# A binder sheet against D-aminoacyl-tRNA deacylase

A phenylalanine sits in a loop of D-aminoacyl-tRNA deacylase from Akkermansia muciniphila, offering an aromatic ring beside the edge of a beta sheet. That corner of the enzyme is our target, and our binder has 67 residues. Every structure and outcome here is a model's prediction, and nothing has been measured at the bench.

The target: MRLVIQRVSKAAVHIGGVCAGAVGPGLLILAGIEEADTEEDVRWLANKAAAMRIFSDADGKMNLSVREVSGSVLVVSQFTLHASTRKGNRPSFIRAARPERAIPLYELFKKELASLLEGRVESGEFGADMQVSLINDGPVTIFMDSRKRE

The starting binder: GAARRIDLRFAPDGVMVSASVDDDNEADVESSDRDAERLMALWRDADGRLWALYQTRDGELKEVRLS

Backbone model:
């Protein structure tokens, strides 16, 4: 499971011109679920994202998490279908999960975050045509991959 | 720094199909056709430089500075 995390002053998602979710100061998280992902990958990333110290304290040092600053998180599903190689017959070694596998894991990710953040989680709709807007704060951008736990 | 506005659009299959920065109407980051590279993310770094994350045909992730 992969995350792209951006610190924002605001972010919103619109579906068909209607706001489906919006946050003020906090995070935008793009979440990509792969076929081999498990609930353990989801829980690990949710905890890492909520605990990561990327918000400034009173001394201007990044010592606070989104949880500690009472920030909000906008979650947007993004999965990538990796096509086969140029040879056409060689199987892809990275695949996005199919919806029937991805949706439960995506919902679990939102649920775990909401538990950690006292419900301060907004989201788009899985599989919708989504227009996402954000204002970077900092900026601060972090990549996480549950298969490359550094 | 300048305003750090980013606009992203996702198709119903969850694929990012366009991105624009500071009202720069999709000119630089719409869809990649760098030999079937797929745009996965767009962000600005601490210096305000624009970056993209691409997935290659072989499934590797590649960070590219755009500005």
């Amino acid at each position: 499971m992969r995350l792209v995390i951006q610190r924002v002053s605001k972010a919103a998602v619109h579906i068909g011109g209607v706001c489906a979710g919006a946050v003020g100061p906090g995070l935008l998280i793009l979440a990509g679920i792969e076929e081999a992902d498990t609930e353990e990958d989801v829980r690990w990333l949710a905890n890492k994202a909520a605990a990561m110290r990327i918000f400034s304290d009173a001394d201007g040092k990044m010592n606070l998490s989104v949880r500690e600053v009472s920030g909000s998180v906008l979650v947007v599903s993004q999965f990538t279908l990796h096509a086969s190689t140029r040879k056409g017959n060689r199987p892809s070694f990275i695949r996005a999960a199919r919806p029937e596998r991805a949706i439960p894991l995506y919902e679990l990710f939102k649920k775990e975050l909401a538990s950690l953040l006292e419900g301060r989680v907004e989201s788009g709709e899985f599989g919708a045509d989504m227009q996402v807007s954000l204002i970077n704060d900092g900026p601060v951008t972090i990549f996480m991959d549950s298969r490359k736990r550094e | 720094g300048a305003a750090r506005r980013i606009d992203l659009r996702f198709a119903p299959d969850g694929v990012m199909v366009s991105a624009s920065v500071d009202d720069d109407n999709e000119a630089d980051v719409e869809s990649s056709d760098r030999d079937a590279e797929r745009l996965m993310a767009l962000w600005r770094d601490a210096d305000g430089r624009l970056w993209a994350l691409y997935q290659t045909r072989d499934g590797e992730l590649k960070e590219v500075r755009l500005s």

The phenylalanine is the target's Phe79, whose backbone bonds to binder Gly14. Nearby, the binder's first strand pairs with the target's Met130, Val132 and Leu134, while its third, fourth and fifth strands lie over Arg2, Val4 and Phe143. At each step we mutate the template, meaning the best design so far, and compare the result with it.

## The target's Asp129 and Thr80 loops

We begin with P12K, and predicted affinity is far lower. Binder Pro12 rests against the target's Asp129, so a lysine might seem to offer a salt bridge, but the variant has no dependable pose. Perhaps proline's rigidity shapes the loop leaving the first strand. The template stays.

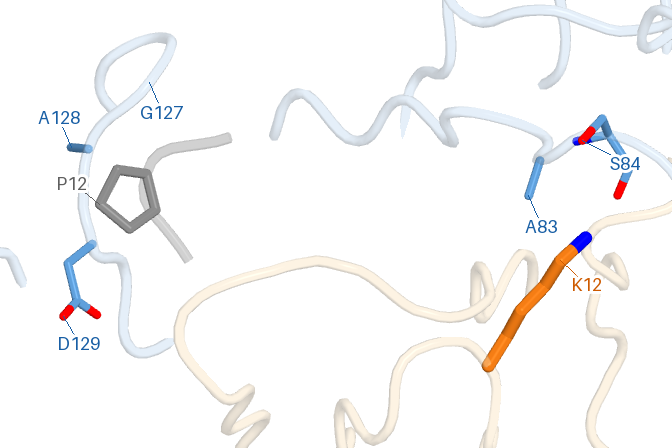
P12K laid onto the earlier pose near the target's Gly127, Ala128 and Asp129, with the old side chain gray, the new one orange and target residues blue. These views use one predicted model apiece and draw its polar contacts as dashes; the text counts only contacts that most of the models share.

A27I/R38F gives a predicted loss. Binder Ala27 is in a loop with no lasting target contact, while Arg38, on the third strand, leans on the target's Thr80 and Leu81. The model cannot place this variant with confidence, so we have no new contacts to interpret, and we set it aside.

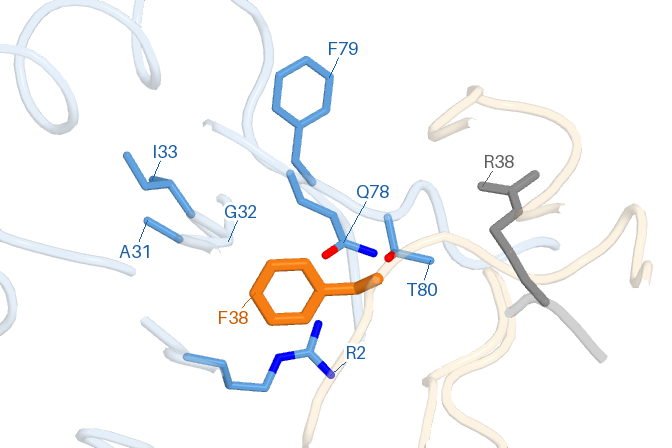
R38F laid onto the earlier pose, with the target's Gln78, Phe79 and Thr80.

## The sheet over the target's Arg2 and Phe143

With V15R/E63R, predicted affinity is higher. Binder loop residue 15 grazes the target's Phe79 before and after, and residue 63, on the fifth strand, stays against Phe143. Arginine can lie favorably over an aromatic ring, but these unchanged contacts don't explain the gain. Both mutations enter the template.

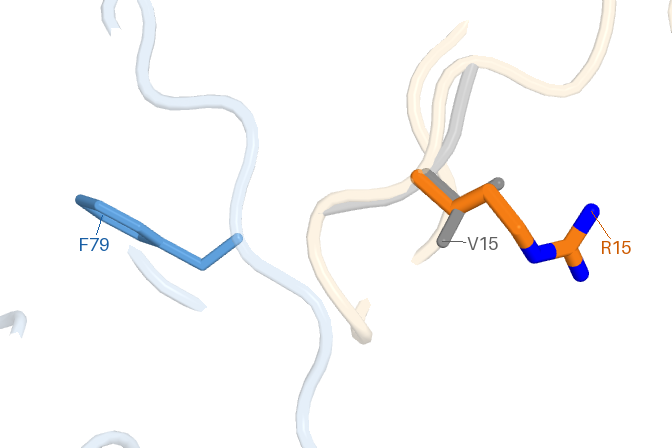
V15R beside the target's Phe79.

Q55L/D58N leaves predicted affinity about the same. On the binder's fourth strand, Gln55 only brushes the target's Arg2, and leucine brushes Arg2 and Thr80. Loop residue 58 makes no steady contact in either form. Little seems to be at stake in such light touches, and we keep the template.

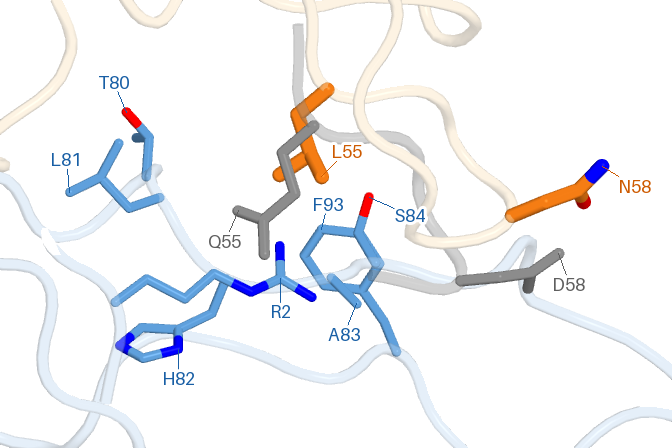
Q55L/D58N with the target's Arg2, Thr80 and Leu81.

Next is D45W/D58Y, a predicted loss. Binder Asp45, on the third strand, skims the target's Pro139; the tryptophan skims Thr141, and Tyr58 finds no partner. The pose shifts, bringing binder Met40 against Phe93 but taking Ala41 off Val4 and Trp43 off Thr141. The added bulk seems to rearrange the interface without filling anything, and we drop it.

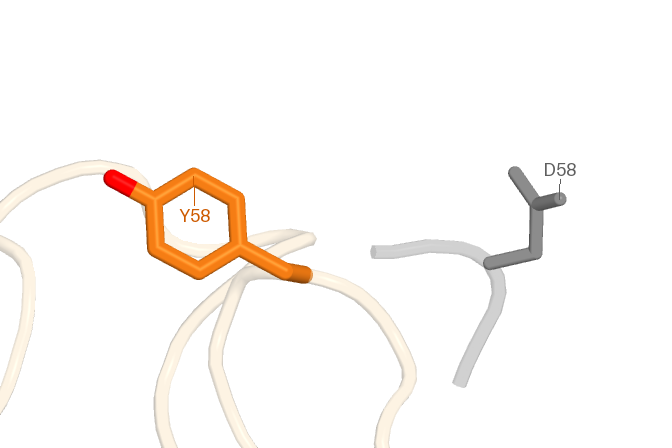
D58Y, with the old binder laid onto the new pose and no target residue close enough to draw.

For M40F/Q55E, predicted affinity is lower. Binder residue 40, on the third strand, keeps its backbone bond to the target's Gln78, but its packing moves from Gln78 to Arg2 and Val4. Glu55 forms a salt bridge with Arg2. Meanwhile binder Asp13 leaves Leu81 and Arg63 leaves Phe143. A new salt bridge evidently need not pay for what is lost around it, and the template stands.

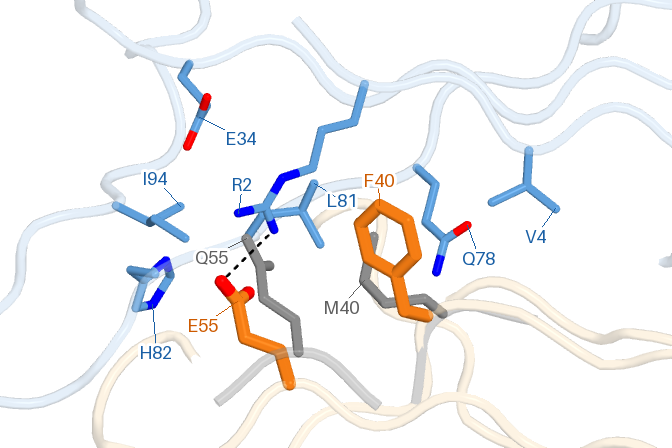
M40F/Q55E with the target's Arg2, Val4 and Gln78.

R38F/L61M brings a predicted gain. In this template binder Arg38 lies against the target's Phe93, whereas phenylalanine settles on Leu81, a natural hydrophobic partner. On the fifth strand, Leu61 sits against Arg2, and the more flexible methionine reaches Phe143. Binder Trp43 picks up Pro139, Leu53 picks up Val4 and Gln55 bonds to Arg2, though Arg4 loses its backbone pairing with Asn136.

We carry both forward. R38F was part of a predicted loss earlier, so its companion mutation or the changed template probably matters.

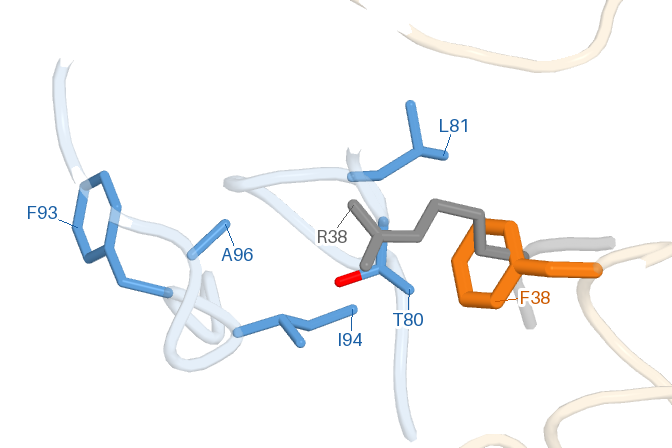
R38F with the target's Thr80, Leu81 and Phe93.

L53A/M61L produces a large predicted loss. Binder Leu53, on the fourth strand, covers the target's Val4, and Met61 covers Phe143. With both replaced, no reliable pose emerges. Stripping back this hydrophobic patch is a plausible cause, though we cannot divide the blame. Both original residues stay.

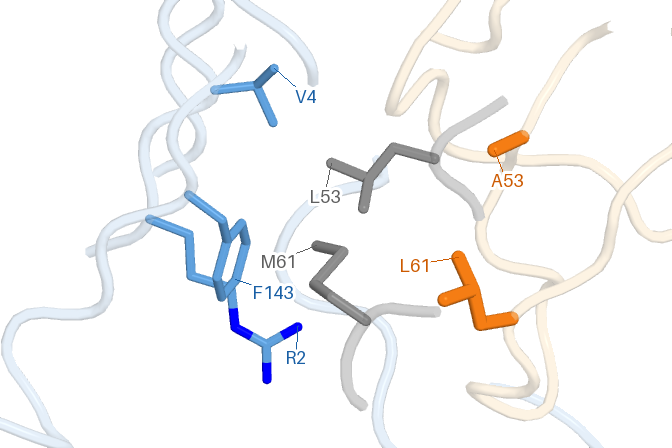
L53A/M61L with the target's Arg2, Val4 and Phe143.

## The first strand and the region around the target's Gln78

Predicted affinity is lower with I6L/F10Y, both on the binder's first strand. Leu6 keeps isoleucine's backbone bond and packing with the target's Leu134. Phe10 nestles among Leu30, Val76, Gln78, Met130 and Val132; tyrosine keeps the backbone bond to Met130 but stops packing against it and Val76. A hydroxyl may be unwelcome in this largely nonpolar pocket, and leucine also favors strands less than isoleucine does. We take neither.

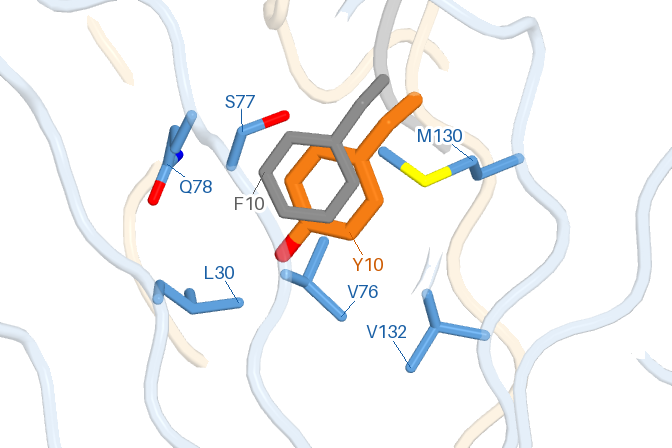
F10Y among the target's Leu30, Val76, Gln78, Met130 and Val132.

M16I on its own raises predicted affinity. In the binder's loop, methionine lightly touches the target's Leu30 and Gln78, and isoleucine just Gln78. The new contacts are elsewhere: binder Phe38 meets Phe79, the Met40 backbone bonds to Gln78, and Gln55 bonds to Thr80, although Leu8 stops packing on Leu134. The stiffer, branched side chain may help its neighbors seat themselves. This becomes the template.

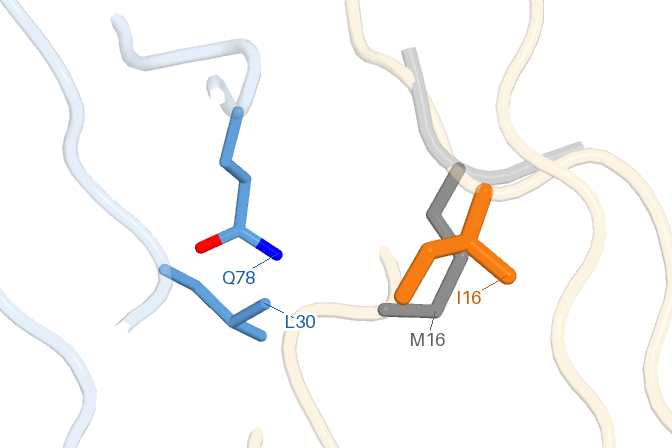
M16I beside the target's Leu30 and Gln78.

With L42P, predicted affinity falls sharply. The backbone of binder Leu42, on the third strand, hydrogen-bonds to the target's Gln6, while proline makes no steady contact. The pose shifts, and binder Met40 loses its hold on Gln78. Proline has no amide hydrogen and fits strands poorly, so distortion is a likely contributor. Leu42 stays.

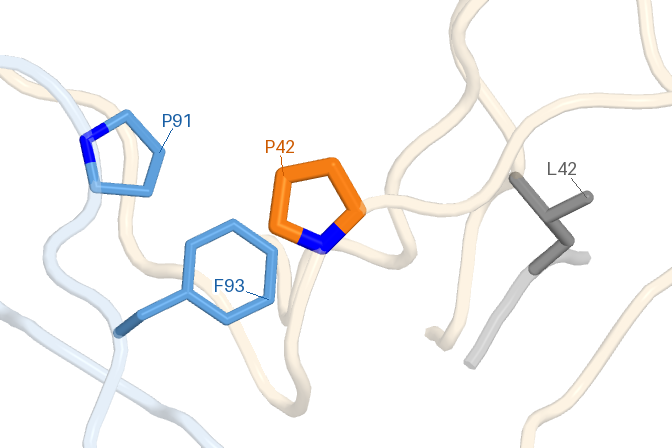
L42P, with the old binder laid onto the new pose, near the target's Pro91 and Phe93.

R5K/D13G/L42T is a large predicted loss. Binder Lys5, on the first strand, packs against the target's Ile135, which arginine only grazed. In the loop, Gly13 trades a light touch on Phe79 for a backbone bond to Gly127. But Thr42 loses the Gln6 bond and merely skims Leu81 and Ala83, while binder Trp43 leaves Pro139 and Leu53 leaves Val4.

We discard all three. Both replacements of Leu42 give up the Gln6 bond, which suggests that leucine helps position this strand, though glycine could also loosen the loop.

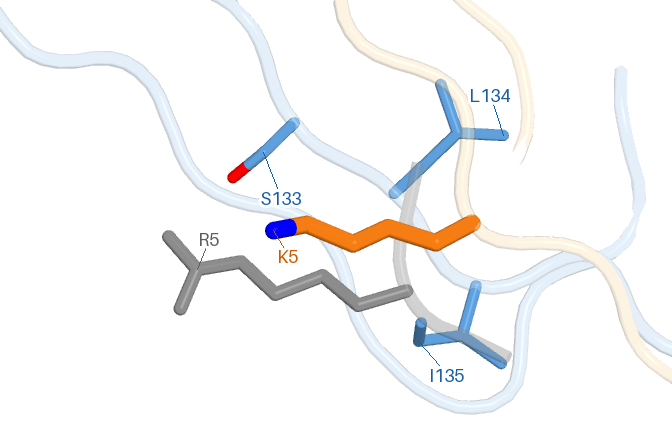
R5K alongside the target's Ser133, Leu134 and Ile135.

## The binder's periphery and the target's Leu81

A2R/A27I/E37L yields a predicted gain. Binder loop positions 2 and 27 have no steady target contact before or after. On the third strand, Glu37 has none either, and leucine just reaches the target's Phe93. A nonpolar neighbor may suit that ring, but so faint a contact explains little. All three join the template, including A27I, which appeared in an earlier predicted loss.

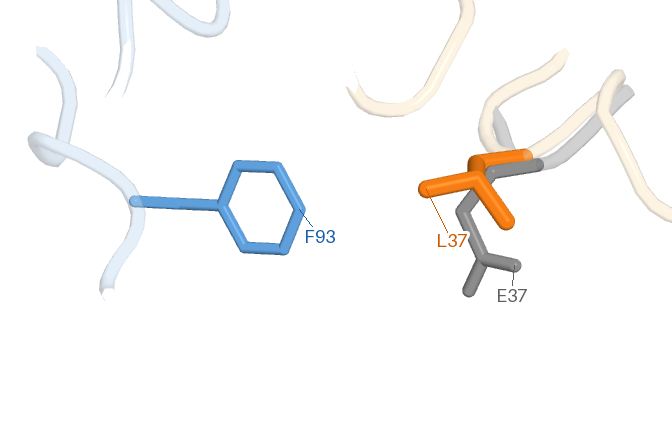
E37L near the target's Phe93.

S18A/Q55A/K62R lowers predicted affinity. Binder Gln55 now packs against the target's Thr80 and Leu81, hydrogen-bonding to Thr80 and to the Leu81 backbone. Alanine gives up all of that, and binder Arg63 loses a bond to the Thr141 backbone. Positions 18 and 62, on the second and fifth strands, make no steady contact either way. Losing the glutamine is the visible suspect, though it isn't tested alone. The template holds.

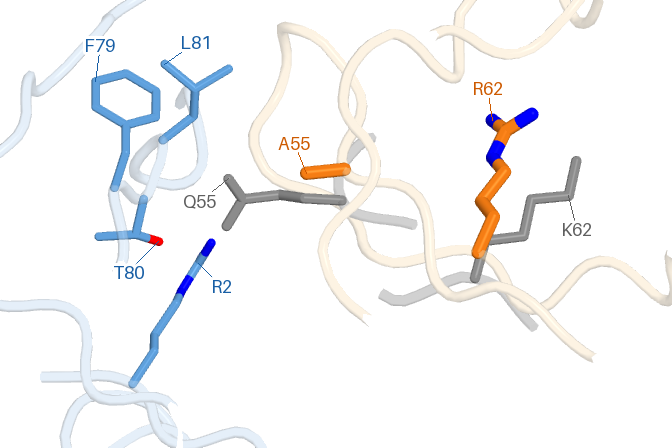
Q55A/K62R with the target's Arg2, Phe79, Thr80 and Leu81.

From I6L/F38L comes a predicted loss. Binder Leu6 again preserves the contacts with the target's Leu134. Phe38 spans Phe79 and Leu81, whereas the smaller leucine reaches only Phe79. Reduced coverage could explain the result, but so could I6L, now present in two predicted losses. We keep Ile6 and Phe38.

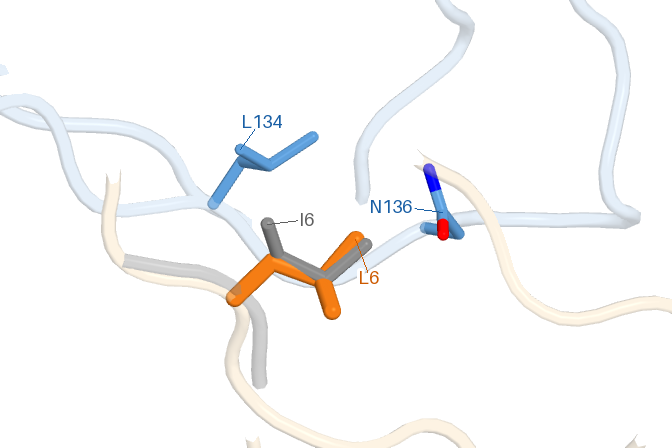
I6L beside the target's Leu134 and Asn136.

Predicted affinity is lower for N25V/K62R. Neither binder loop residue 25 nor strand residue 62 engages the target, before or after, so contacts offer no explanation. K62R also accompanied Q55A, which makes us more cautious about blaming that alanine. Neither mutation is kept.

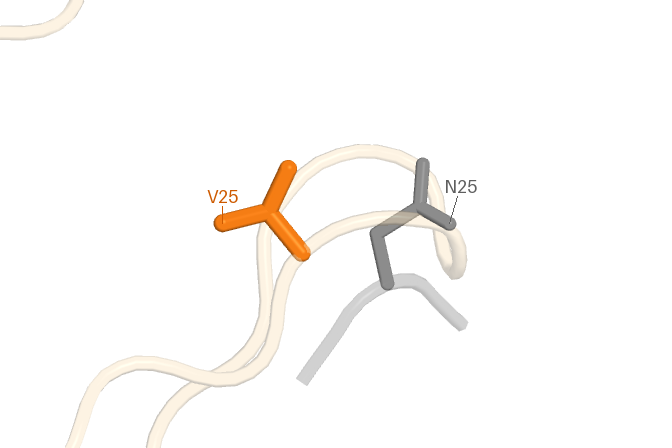
N25V, with no target residue close enough to draw.

S18A/N25V makes no appreciable difference to predicted affinity. Both binder positions remain without steady target contacts. Since these mutations are tolerated together, suspicion for the earlier losses that included them moves toward their companions. The template is unchanged.

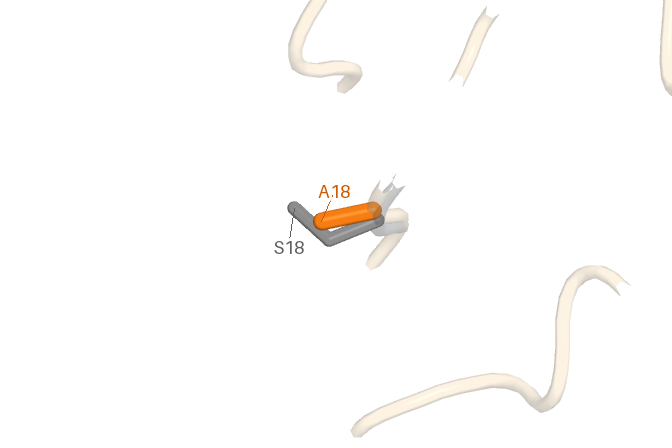
S18A, with no target residue within drawing range.

With N25V/S32A, predicted affinity holds about level. Both are in binder loops, and neither old nor new side chains settle on the target. Val25 again looks tolerated, pointing indirectly to K62R as a liability. We stay with the template.

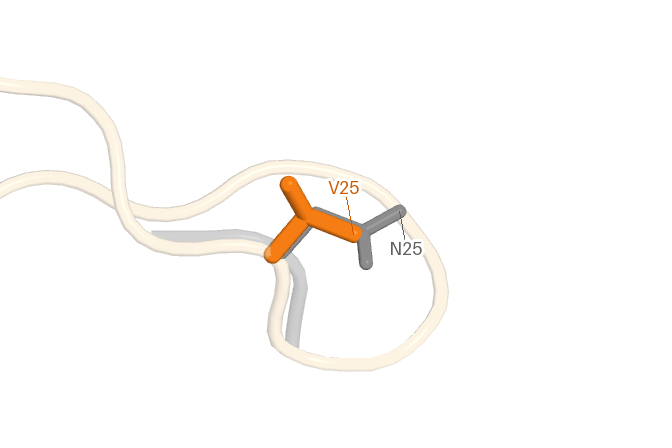
N25V, shown without any nearby target residue.

F38R/M61L results in a predicted loss. Binder Arg38 keeps the target's Leu81 but lets go of Phe79, and Leu61 leaves Phe143 to brush Arg2. Binder Trp43 and Leu53 move onto Phe143, abandoning Pro139 and Val4, and Gln55 loses its Thr80 bond. Undoing the pair supports its joint value without separating the two, and we retain Phe38 and Met61.

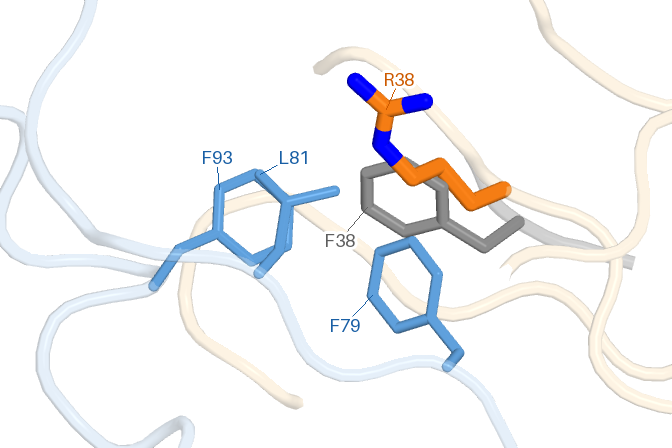
F38R with the target's Phe79, Leu81 and Phe93.

## The whole interface

The best design carries A2R/V15R/M16I/A27I/E37L/R38F/L61M/E63R. Its predicted affinity is far higher than the starting binder's, and its interface is modelled with confidence.

Its sequence: GRARRIDLRFAPDGRIVSASVDDDNEIDVESSDRDALFLMALWRDADGRLWALYQTRDGEMKRVRLS

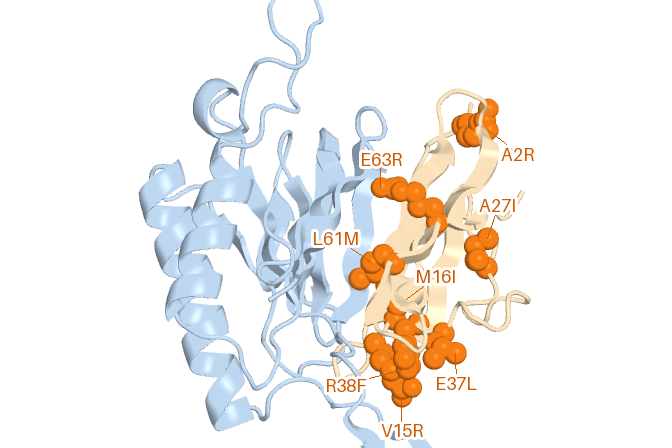
The final complex, with the target pale blue, the binder pale orange and side chains that differ from the start as orange spheres.

So what does this target want? The predictions favor a binder strand paired with its Met130, Val132 and Leu134. That strand has branched Ile6 against Leu134, Arg9 in a salt bridge with Asp129, and nonpolar Phe10 in the pocket by Leu30 and Val76. In the following loop, they favor rigid Pro12 and branched Ile16, with Gly14 and Arg15 meeting the target's Phe79.

Across the binder's sheet, they favor hydrophobic cover: aromatic Phe38 over the target's Phe79 and Leu81, Trp43 on Pro139 and Thr141, Leu53 on Val4, and flexible Met61 on Phe143. Polar contacts complete the fit, from the backbones of binder Met40 and Leu42 to Gln78 and Gln6, from the Gln55 amide to Thr80 and Leu81, and from Arg63 to the Thr141 backbone.

The clearest things to avoid are lysine at binder position 12 and proline at 42. With less certainty, since these mutations came in combinations, the predictions also disfavor a hydroxyl on Phe10, leucine at 6, arginine at 62, extra aromatic bulk at 40, 45 or 58, and trimming the side chains that cover the target's hydrophobic surface.